Substitutions in a minibinder against the NECAB2 ABM domain

A lone tyrosine, set among strand residues that included a histidine, a threonine and a valine, distinguished this site on the ABM domain of human N-terminal EF-hand calcium-binding protein 2 (NECAB2). Every structure and binding effect described here came from computation, not experiment.

Target sequence: QLVRQEMAVCPEQLSEFLDSLRQYLRGTTGVRNCFHITAVRLSDGFTFVIYEFWETEEAWKRHLQSPLCKAFRHVKVDTLSQPEALSRIL

Starting minibinder, 85 residues: SIEDKFTPEELVEMAKEALGEHGLKAKIEADLENGVIIVTYQPLDDDNPANAKETEIFFEFVPSKPNRKLGIALIAAIIAILEAQ

Structure prediction before any mutation:
Amino acid sequence: QLVRQEMAVCPEQLSEFLDSLRQYLRGTTGVRNCFHITAVRLSDGFTFVIYEFWETEEAWKRHLQSPLCKAFRHVKVDTLSQPEALSRIL
Amino acid sequence: SIEDKFTPEELVEMAKEALGEHGLKAKIEADLENGVIIVTYQPLDDDNPANAKETEIFFEFVPSKPNRKLGIALIAAIIAILEAQ
């Protein structure tokens, strides 16, 4: 299961977002059913894309309820200029 | 895995070649221990350094599989750069 998240970050909130992003990447890399996670900061400096490779859709859905994912989601509410764009590929 | 067969330097050169096939020249700087890659790129036919763009990639470094993590991070970078074109 490939999951792509695109996030537009408010410039004034970038430092808070980056701190949370690093914690999210570190914690998610430790999850057994997550094969890979990478974040890309696009050239505008404020658009981020996260690629997540999960063993199964079920593993990803359980991850959505984890404290790690909830903590990152709380920061996204405070730091994004618009709702994130999420897409899934089998 | 293909990442296990190549050195970090070879993976970087392969990424530059892939971007070159799509009309972009690139400089890639990787800090594996901190899990950061910086790709500076511009059109092959553009010699003005002020037109260069920069993309930053974050990943969690895993000492036991350093080339695998680097290879996948570089693929993600290429995809994101090309999608933004």
């Amino acid at each position: 299961q490939l999951v792509r998240q695109e996030m537009a970050v408010c410039p004034e909130q970038l430092s808070e977002f980056l701190d949370s992003l690093r914690q999210y990447l570190r914690g998610t890399t430790g999850v057994r059913n997550c094969f890979h996670i990478t974040a890309v900061r696009l050239s505008d400096g404020f658009t981020f894309v996260i690629y997540e490779f999960w063993e199964t859709e079920e593993a990803w859905k359980r991850h959505l309820q984890s404290p790690l994912c909830k903590a990152f989601r709380h920061v996204k509410v405070d730091t994004l200029s618009q709702p994130e764009a999420l897409s899934r590929i089998l | 895995s293909i990442e296990d067969k190549f050195t970090p330097e070879e993976l970087v050169e392969m990424a530059k070649e892939a971007l070159g096939e799509h009309g972009l020249k690139a400089k890639i700087e990787a800090d594996l221990e901190n899990g950061v890659i910086i790709v500076t790129y511009q059109p092959l036919d553009d010699d003005n350094p002020a037109n260069a763009k920069e993309t930053e990639i974050f990943f969690e470094f895993v000492p036991s599989k350093p080339n695998r993590k680097l290879g996948i991070a570089l693929i993600a970078a290429i995809i994101a750069i090309l999608e933004a074109q």

The binder paired its third strand with a target strand and laid its second helix across the neighbouring side chains. Each mutant was made from, and compared with, the incumbent, meaning the best design so far. Residues belong to the binder unless marked as the target's.

1. Y41V/F58H/I79V replaced Tyr41 and Ile79, which grazed target Ser43 and Tyr51 respectively, and Phe58, which lay against target Ala39 and paired with its backbone. The result was a large loss of predicted affinity. No reliable complex emerged. Putting polar histidine in the paired strand was a plausible cause, but no substitution was tested alone.

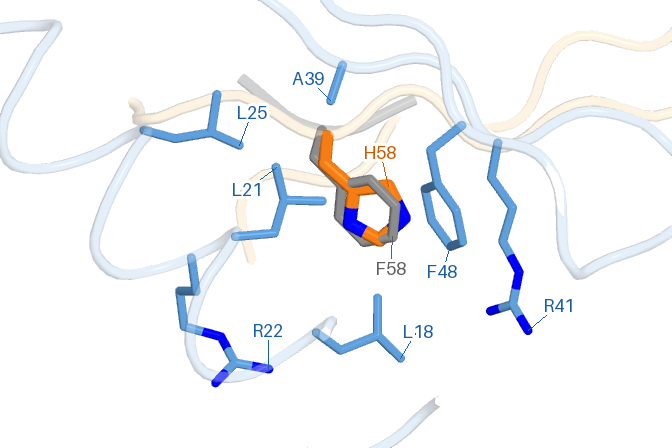
F58H is shown near target Leu21, Leu25, Ala39 and Phe48, with the old side chain gray, the new one orange and target residues blue. Dashes in these pictures mark polar contacts in a single prediction; the text counts only contacts that most of the models share.

2. E83Q neutralized Glu83, a helix residue salt-bridged to target Arg4. Computed affinity was lower than the incumbent's. Gln83 still hydrogen-bonded to that arginine, and Lys69 gained a hydrogen bond to target His36, suggesting that neutral partners could not make up for the charge pair.

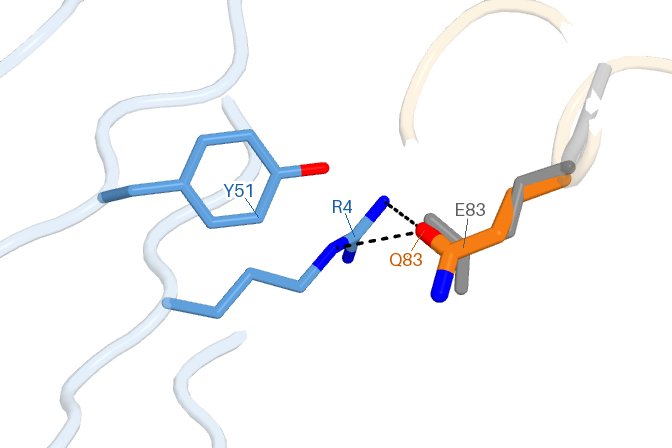
E83Q is shown with target Arg4 and Tyr51.

3. K53Q/F58M/E83I changed Lys53, which rested on target Ser43, along with Phe58 and Glu83, the partners of target Ala39 and Arg4. Following these substitutions, the binder was predicted to bind far more weakly. It could not be placed with confidence. Isoleucine could form no salt bridge, and losing the aromatic ring may have added to the cost.

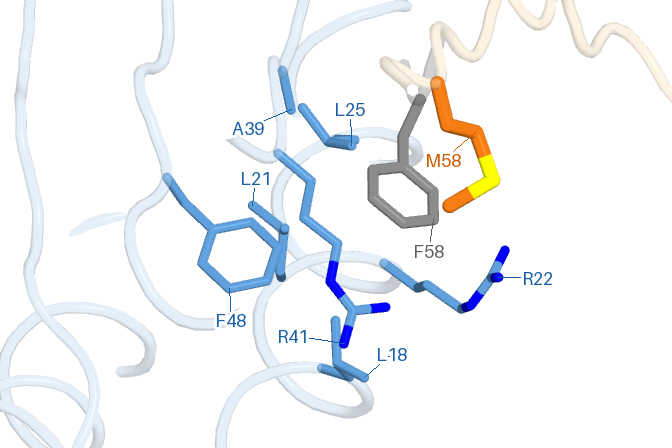
F58M is shown among target Leu21, Leu25, Ala39 and Phe48.

4. I57W/E83K enlarged Ile57, a strand residue against target Val40, and reversed the charge facing target Arg4. With these swapped in, the design ended up a much weaker binder in the model. Its placement was uncertain, leaving crowding by tryptophan and repulsion between lysine and arginine as possible explanations.

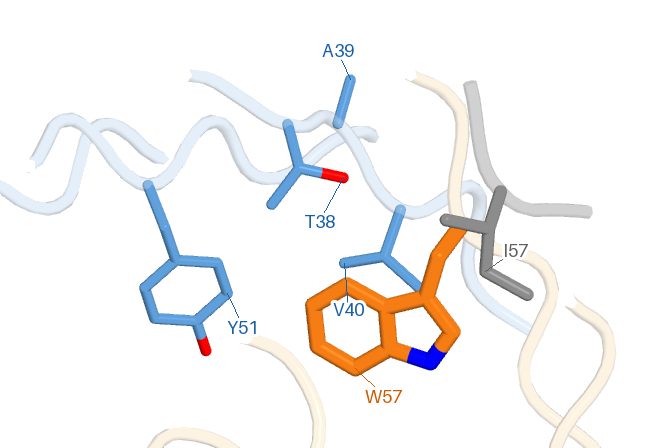
I57W is shown with target Thr38, Val40 and Tyr51.

5. A76V enlarged Ala76, which sat in the helix against target Thr38 and Tyr51. When binding was computed, the substitution helped slightly, and it was carried forward. Val76 kept both partners, while Glu83 gained a hydrogen bond to target Tyr51. The extra methyl groups probably filled the space more snugly.

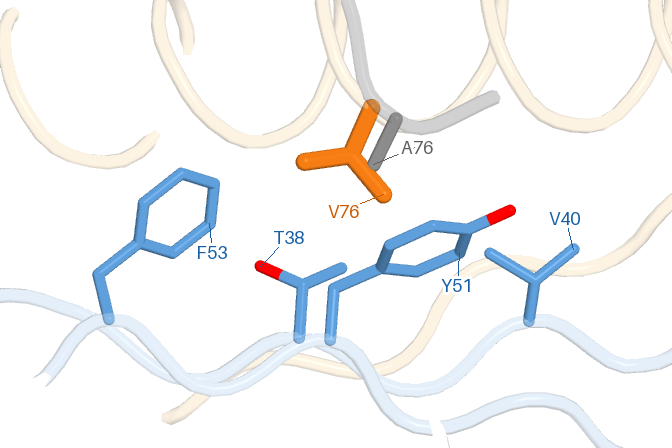
A76V is shown with target Thr38, Val40, Tyr51 and Phe53.

6. A73S added a hydroxyl to Ala73, a helix residue only just reaching target His36 and Thr38. The mutant gained predicted affinity and became the incumbent. Ser73 hydrogen-bonded to both, and Lys69 bonded to the backbone of target Phe35. A small group able to donate and accept hydrogen bonds apparently suited this polar patch.

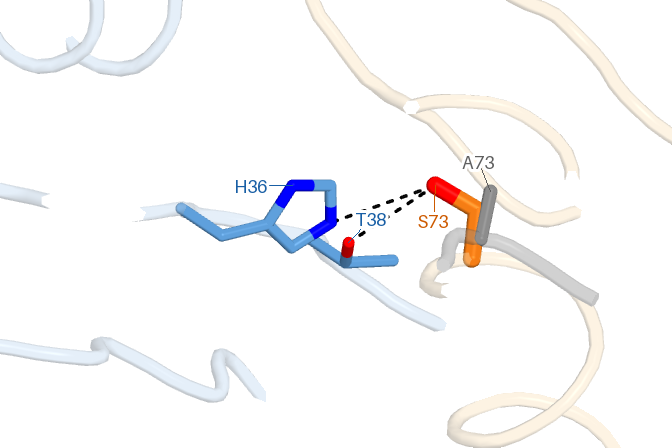
A73S is shown beside target His36 and Thr38.

7. K53H/I72Y put rings in place of Lys53, against target Ser43, and Ile72, a helix residue against target His36. Modelled affinity was similar to that of the incumbent, which stayed. Tyr72 preserved the packing, whereas His53 only brushed its partner. Ala80 gained contact with target Tyr51, but Glu60 lost a salt bridge to target Arg26 and Lys69 its bond to target Phe35, so the changes may have cancelled.

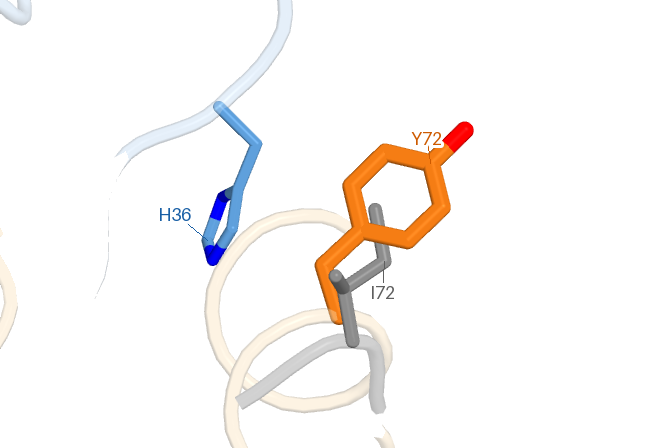
I72Y is shown beside target His36.

8. V36K placed a charge on the second strand, where Val36 had skimmed target Arg22. Afterwards the binder was expected to bind about as strongly as before, and the substitution was dropped. Lys36 found no lasting partner. Although some contacts shifted elsewhere, the position seemed too peripheral to matter much.

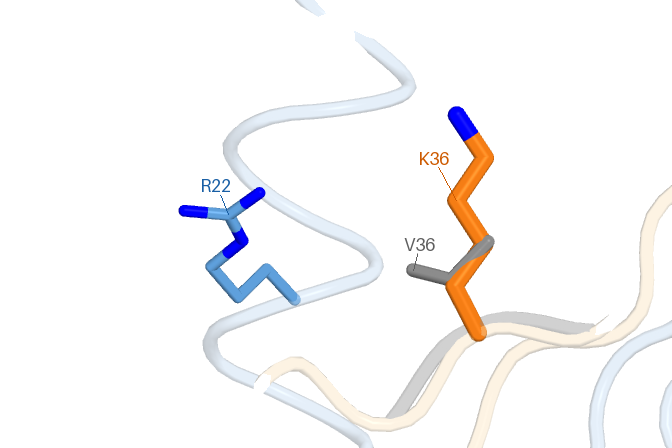
V36K is shown near target Arg22.

9. E60D shortened Glu60, a loop residue that lay against target Arg26 and Thr29 and salt-bridged to the arginine. The swap left a weaker predicted binder. Asp60 kept the packing but not the bridge, probably for lack of reach. Hydrogen bonds from Lys69 and Ser73 to target Phe35 and His36 also vanished and may have shared in the loss.

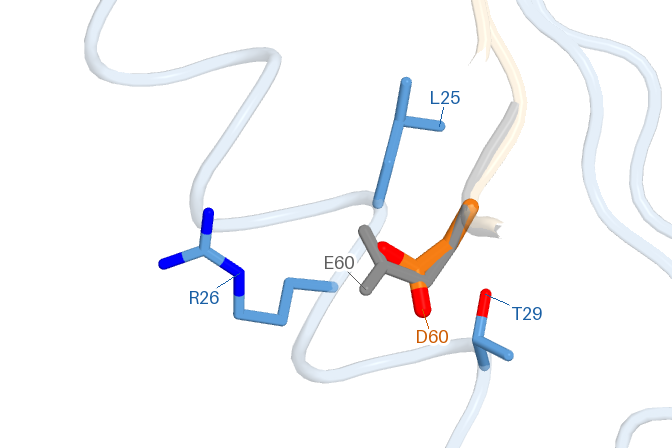
E60D is shown with target Leu25, Arg26 and Thr29.

10. K69F replaced Lys69, a helix residue that leaned on target His36 and bonded to the backbone of target Phe35. In the calculation, this hurt binding. Phe69 packed against target Thr29 and His36, Arg68 took over the backbone bond, and Ile57 slipped off target Val40. A nonpolar ring was apparently a poor exchange for a flexible hydrogen-bond donor.

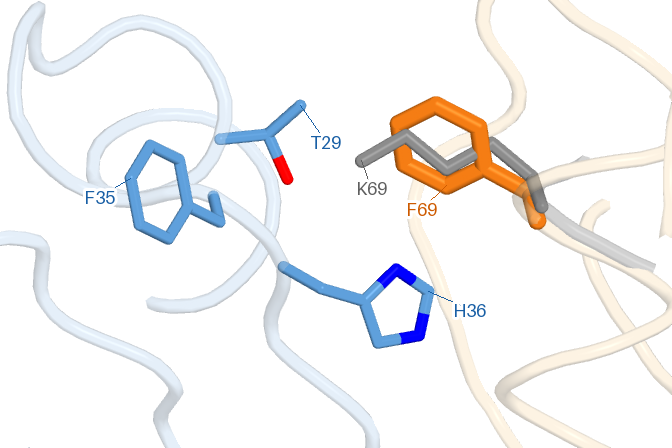
K69F is shown with target Thr29, Phe35 and His36.

11. V36Y/E60Y/S73Q enlarged Val36, near target Arg22, Glu60, bridged to target Arg26, and Ser73, bonded to target His36 and Thr38. Predicted affinity fell sharply. No trustworthy binding arrangement was found. Glutamine may have been too long for the serine's niche, though its effect was not isolated.

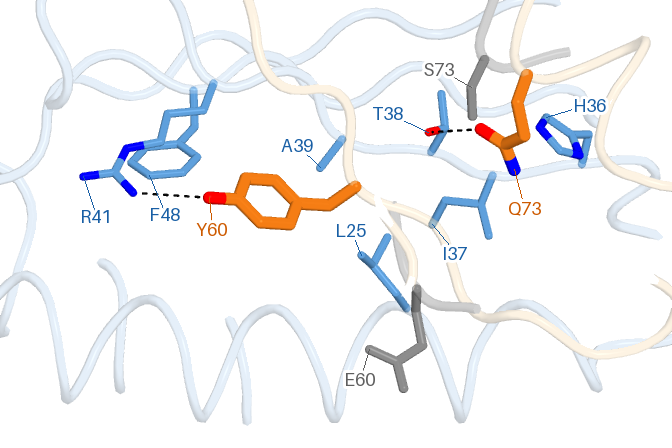
E60Y/S73Q is shown with target Leu25, His36 and Thr38, the old binder being superimposed on the new pose.

12. E60Y alone removed the acid beside target Arg26 and Thr29. Computed affinity was slightly lower than the incumbent's. Tyr60 touched both without a salt bridge; Lys53, Ile57 and Lys69 lost contacts, while Ala80 gained one with target Tyr51. The ring perhaps compensated better than aspartate had, and this substitution alone could not explain the preceding mutant's large loss.

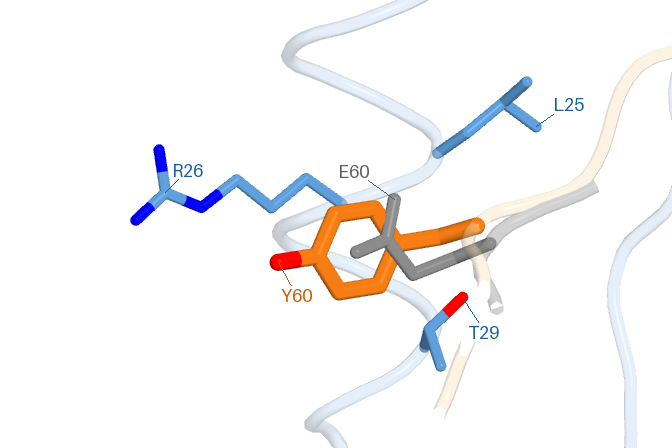
E60Y is shown with target Leu25, Arg26 and Thr29.

13. T55I/I57V altered the third strand, where Thr55 hydrogen-bonded to the backbone of target Arg41 and Ile57 met target Val40. Following this pair, the binder was predicted to bind more strongly, and both were kept. Ile55 exchanged the hydrogen bond for packing against target Val40 and Leu42, while Val57 still reached target Val40. Better coverage of this hydrophobic patch was the likely reason, with credit belonging to the pair.

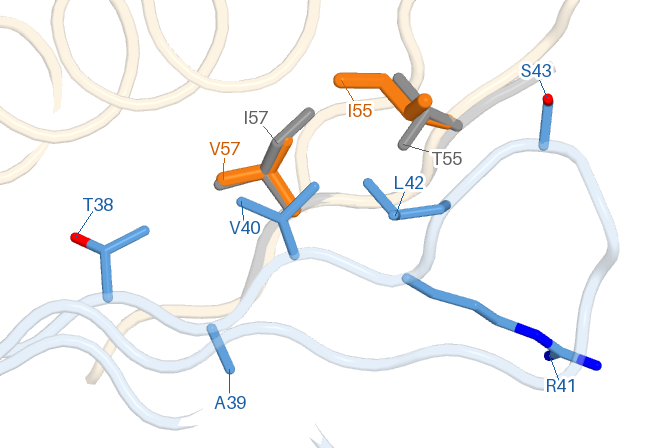
T55I/I57V is shown along target Val40, Arg41 and Leu42.

14. F59Y/F61P/R68Y changed Phe59, a strand residue grazing target Arg22, Leu25, Ile37 and Thr38, plus Phe61 in the loop and Arg68 in the helix, neither of which had a steady partner. Swapping them in gave a slightly stronger modelled binder, the new incumbent. Tyr59 brushed target Leu25, Ile37 and Thr38, Tyr68 brushed target Phe35, and Pro61 made no lasting contact. Lys69 moved its hydrogen bond from target Phe35 to target His36. These contacts did not clearly explain the gain.

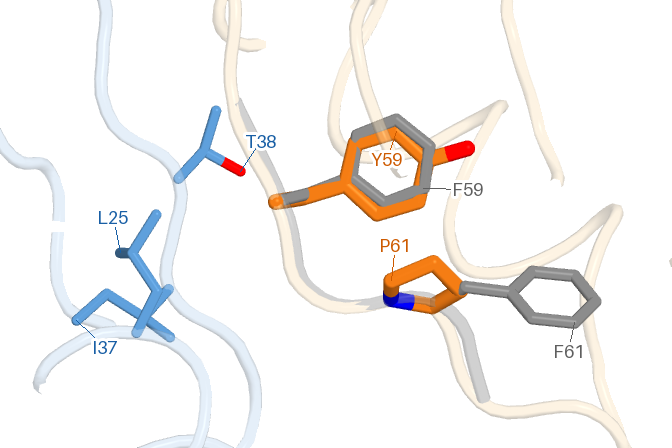
F59Y/F61P is shown with target Leu25, Ile37 and Thr38.

15. A80T introduced a branched, polar side chain at Ala80, which rested in the helix against target Val40 and Tyr51. It neither helped nor hurt computed binding and was not kept. Thr80 still met the valine and hydrogen-bonded to the tyrosine. Phe58, Tyr59 and Ile72 gained contacts, but Ile79 lost its packing against target Tyr51, which, with the cost of burying a hydroxyl, possibly offset them.

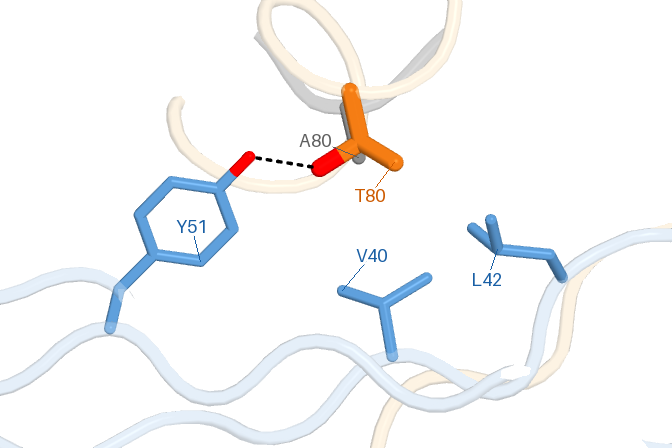
A80T is shown with target Val40, Leu42 and Tyr51.

16. K53Q removed the charge of Lys53, by then only lightly touching target Ser43. Predicted affinity was about level, and the incumbent stayed. Gln53 hydrogen-bonded to that serine, and the Asn34 backbone to target Arg22. Val57, Lys69 and Ser73 each lost a contact, which may have balanced those additions.

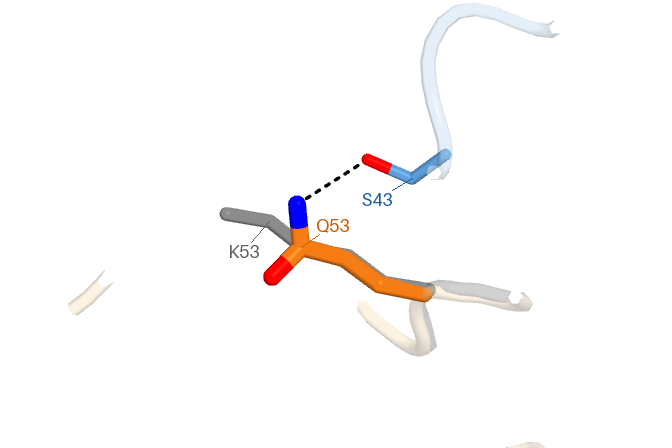
K53Q is shown beside target Ser43.

The best design overall was mutant 14, which carried T55I/I57V/F59Y/F61P/R68Y/A73S/V76 relative to the start, the valine coming from A76V. Its interface was modelled confidently, and it was predicted to bind far more strongly than the starting design.

Final sequence: SIEDKFTPEELVEMAKEALGEHGLKAKIEADLENGVIIVTYQPLDDDNPANAKEIEVFYEPVPSKPNYKLGISLIVAIIAILEAQ

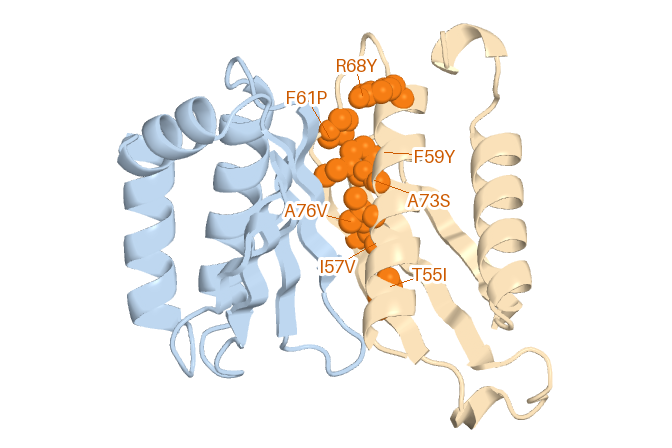
The final complex is shown with the target pale blue, the binder pale orange and side chains that differ from the start as orange spheres.

The predictions favored a strand paired through the backbones of Glu56 and Phe58 with target Arg41 and Ala39, with branched hydrophobic residues at binder positions 55 and 57 covering target Val40 and Leu42. Along the helix, they favored a small hydroxyl at 73 for target His36 and Thr38, a flexible donor at 69, and compact side chains at 76 and 80 beside target Tyr51. Glutamates at 60 and 83 best matched target Arg26 and Arg4. Single substitutions at binder positions 36 and 53 mattered little. The predictions disfavored shortening the acid at 60, removing either charge, or placing phenylalanine at 69. Replacing Phe58 and enlarging residue 57 or 73 also looked risky, although that evidence came only from combined substitutions.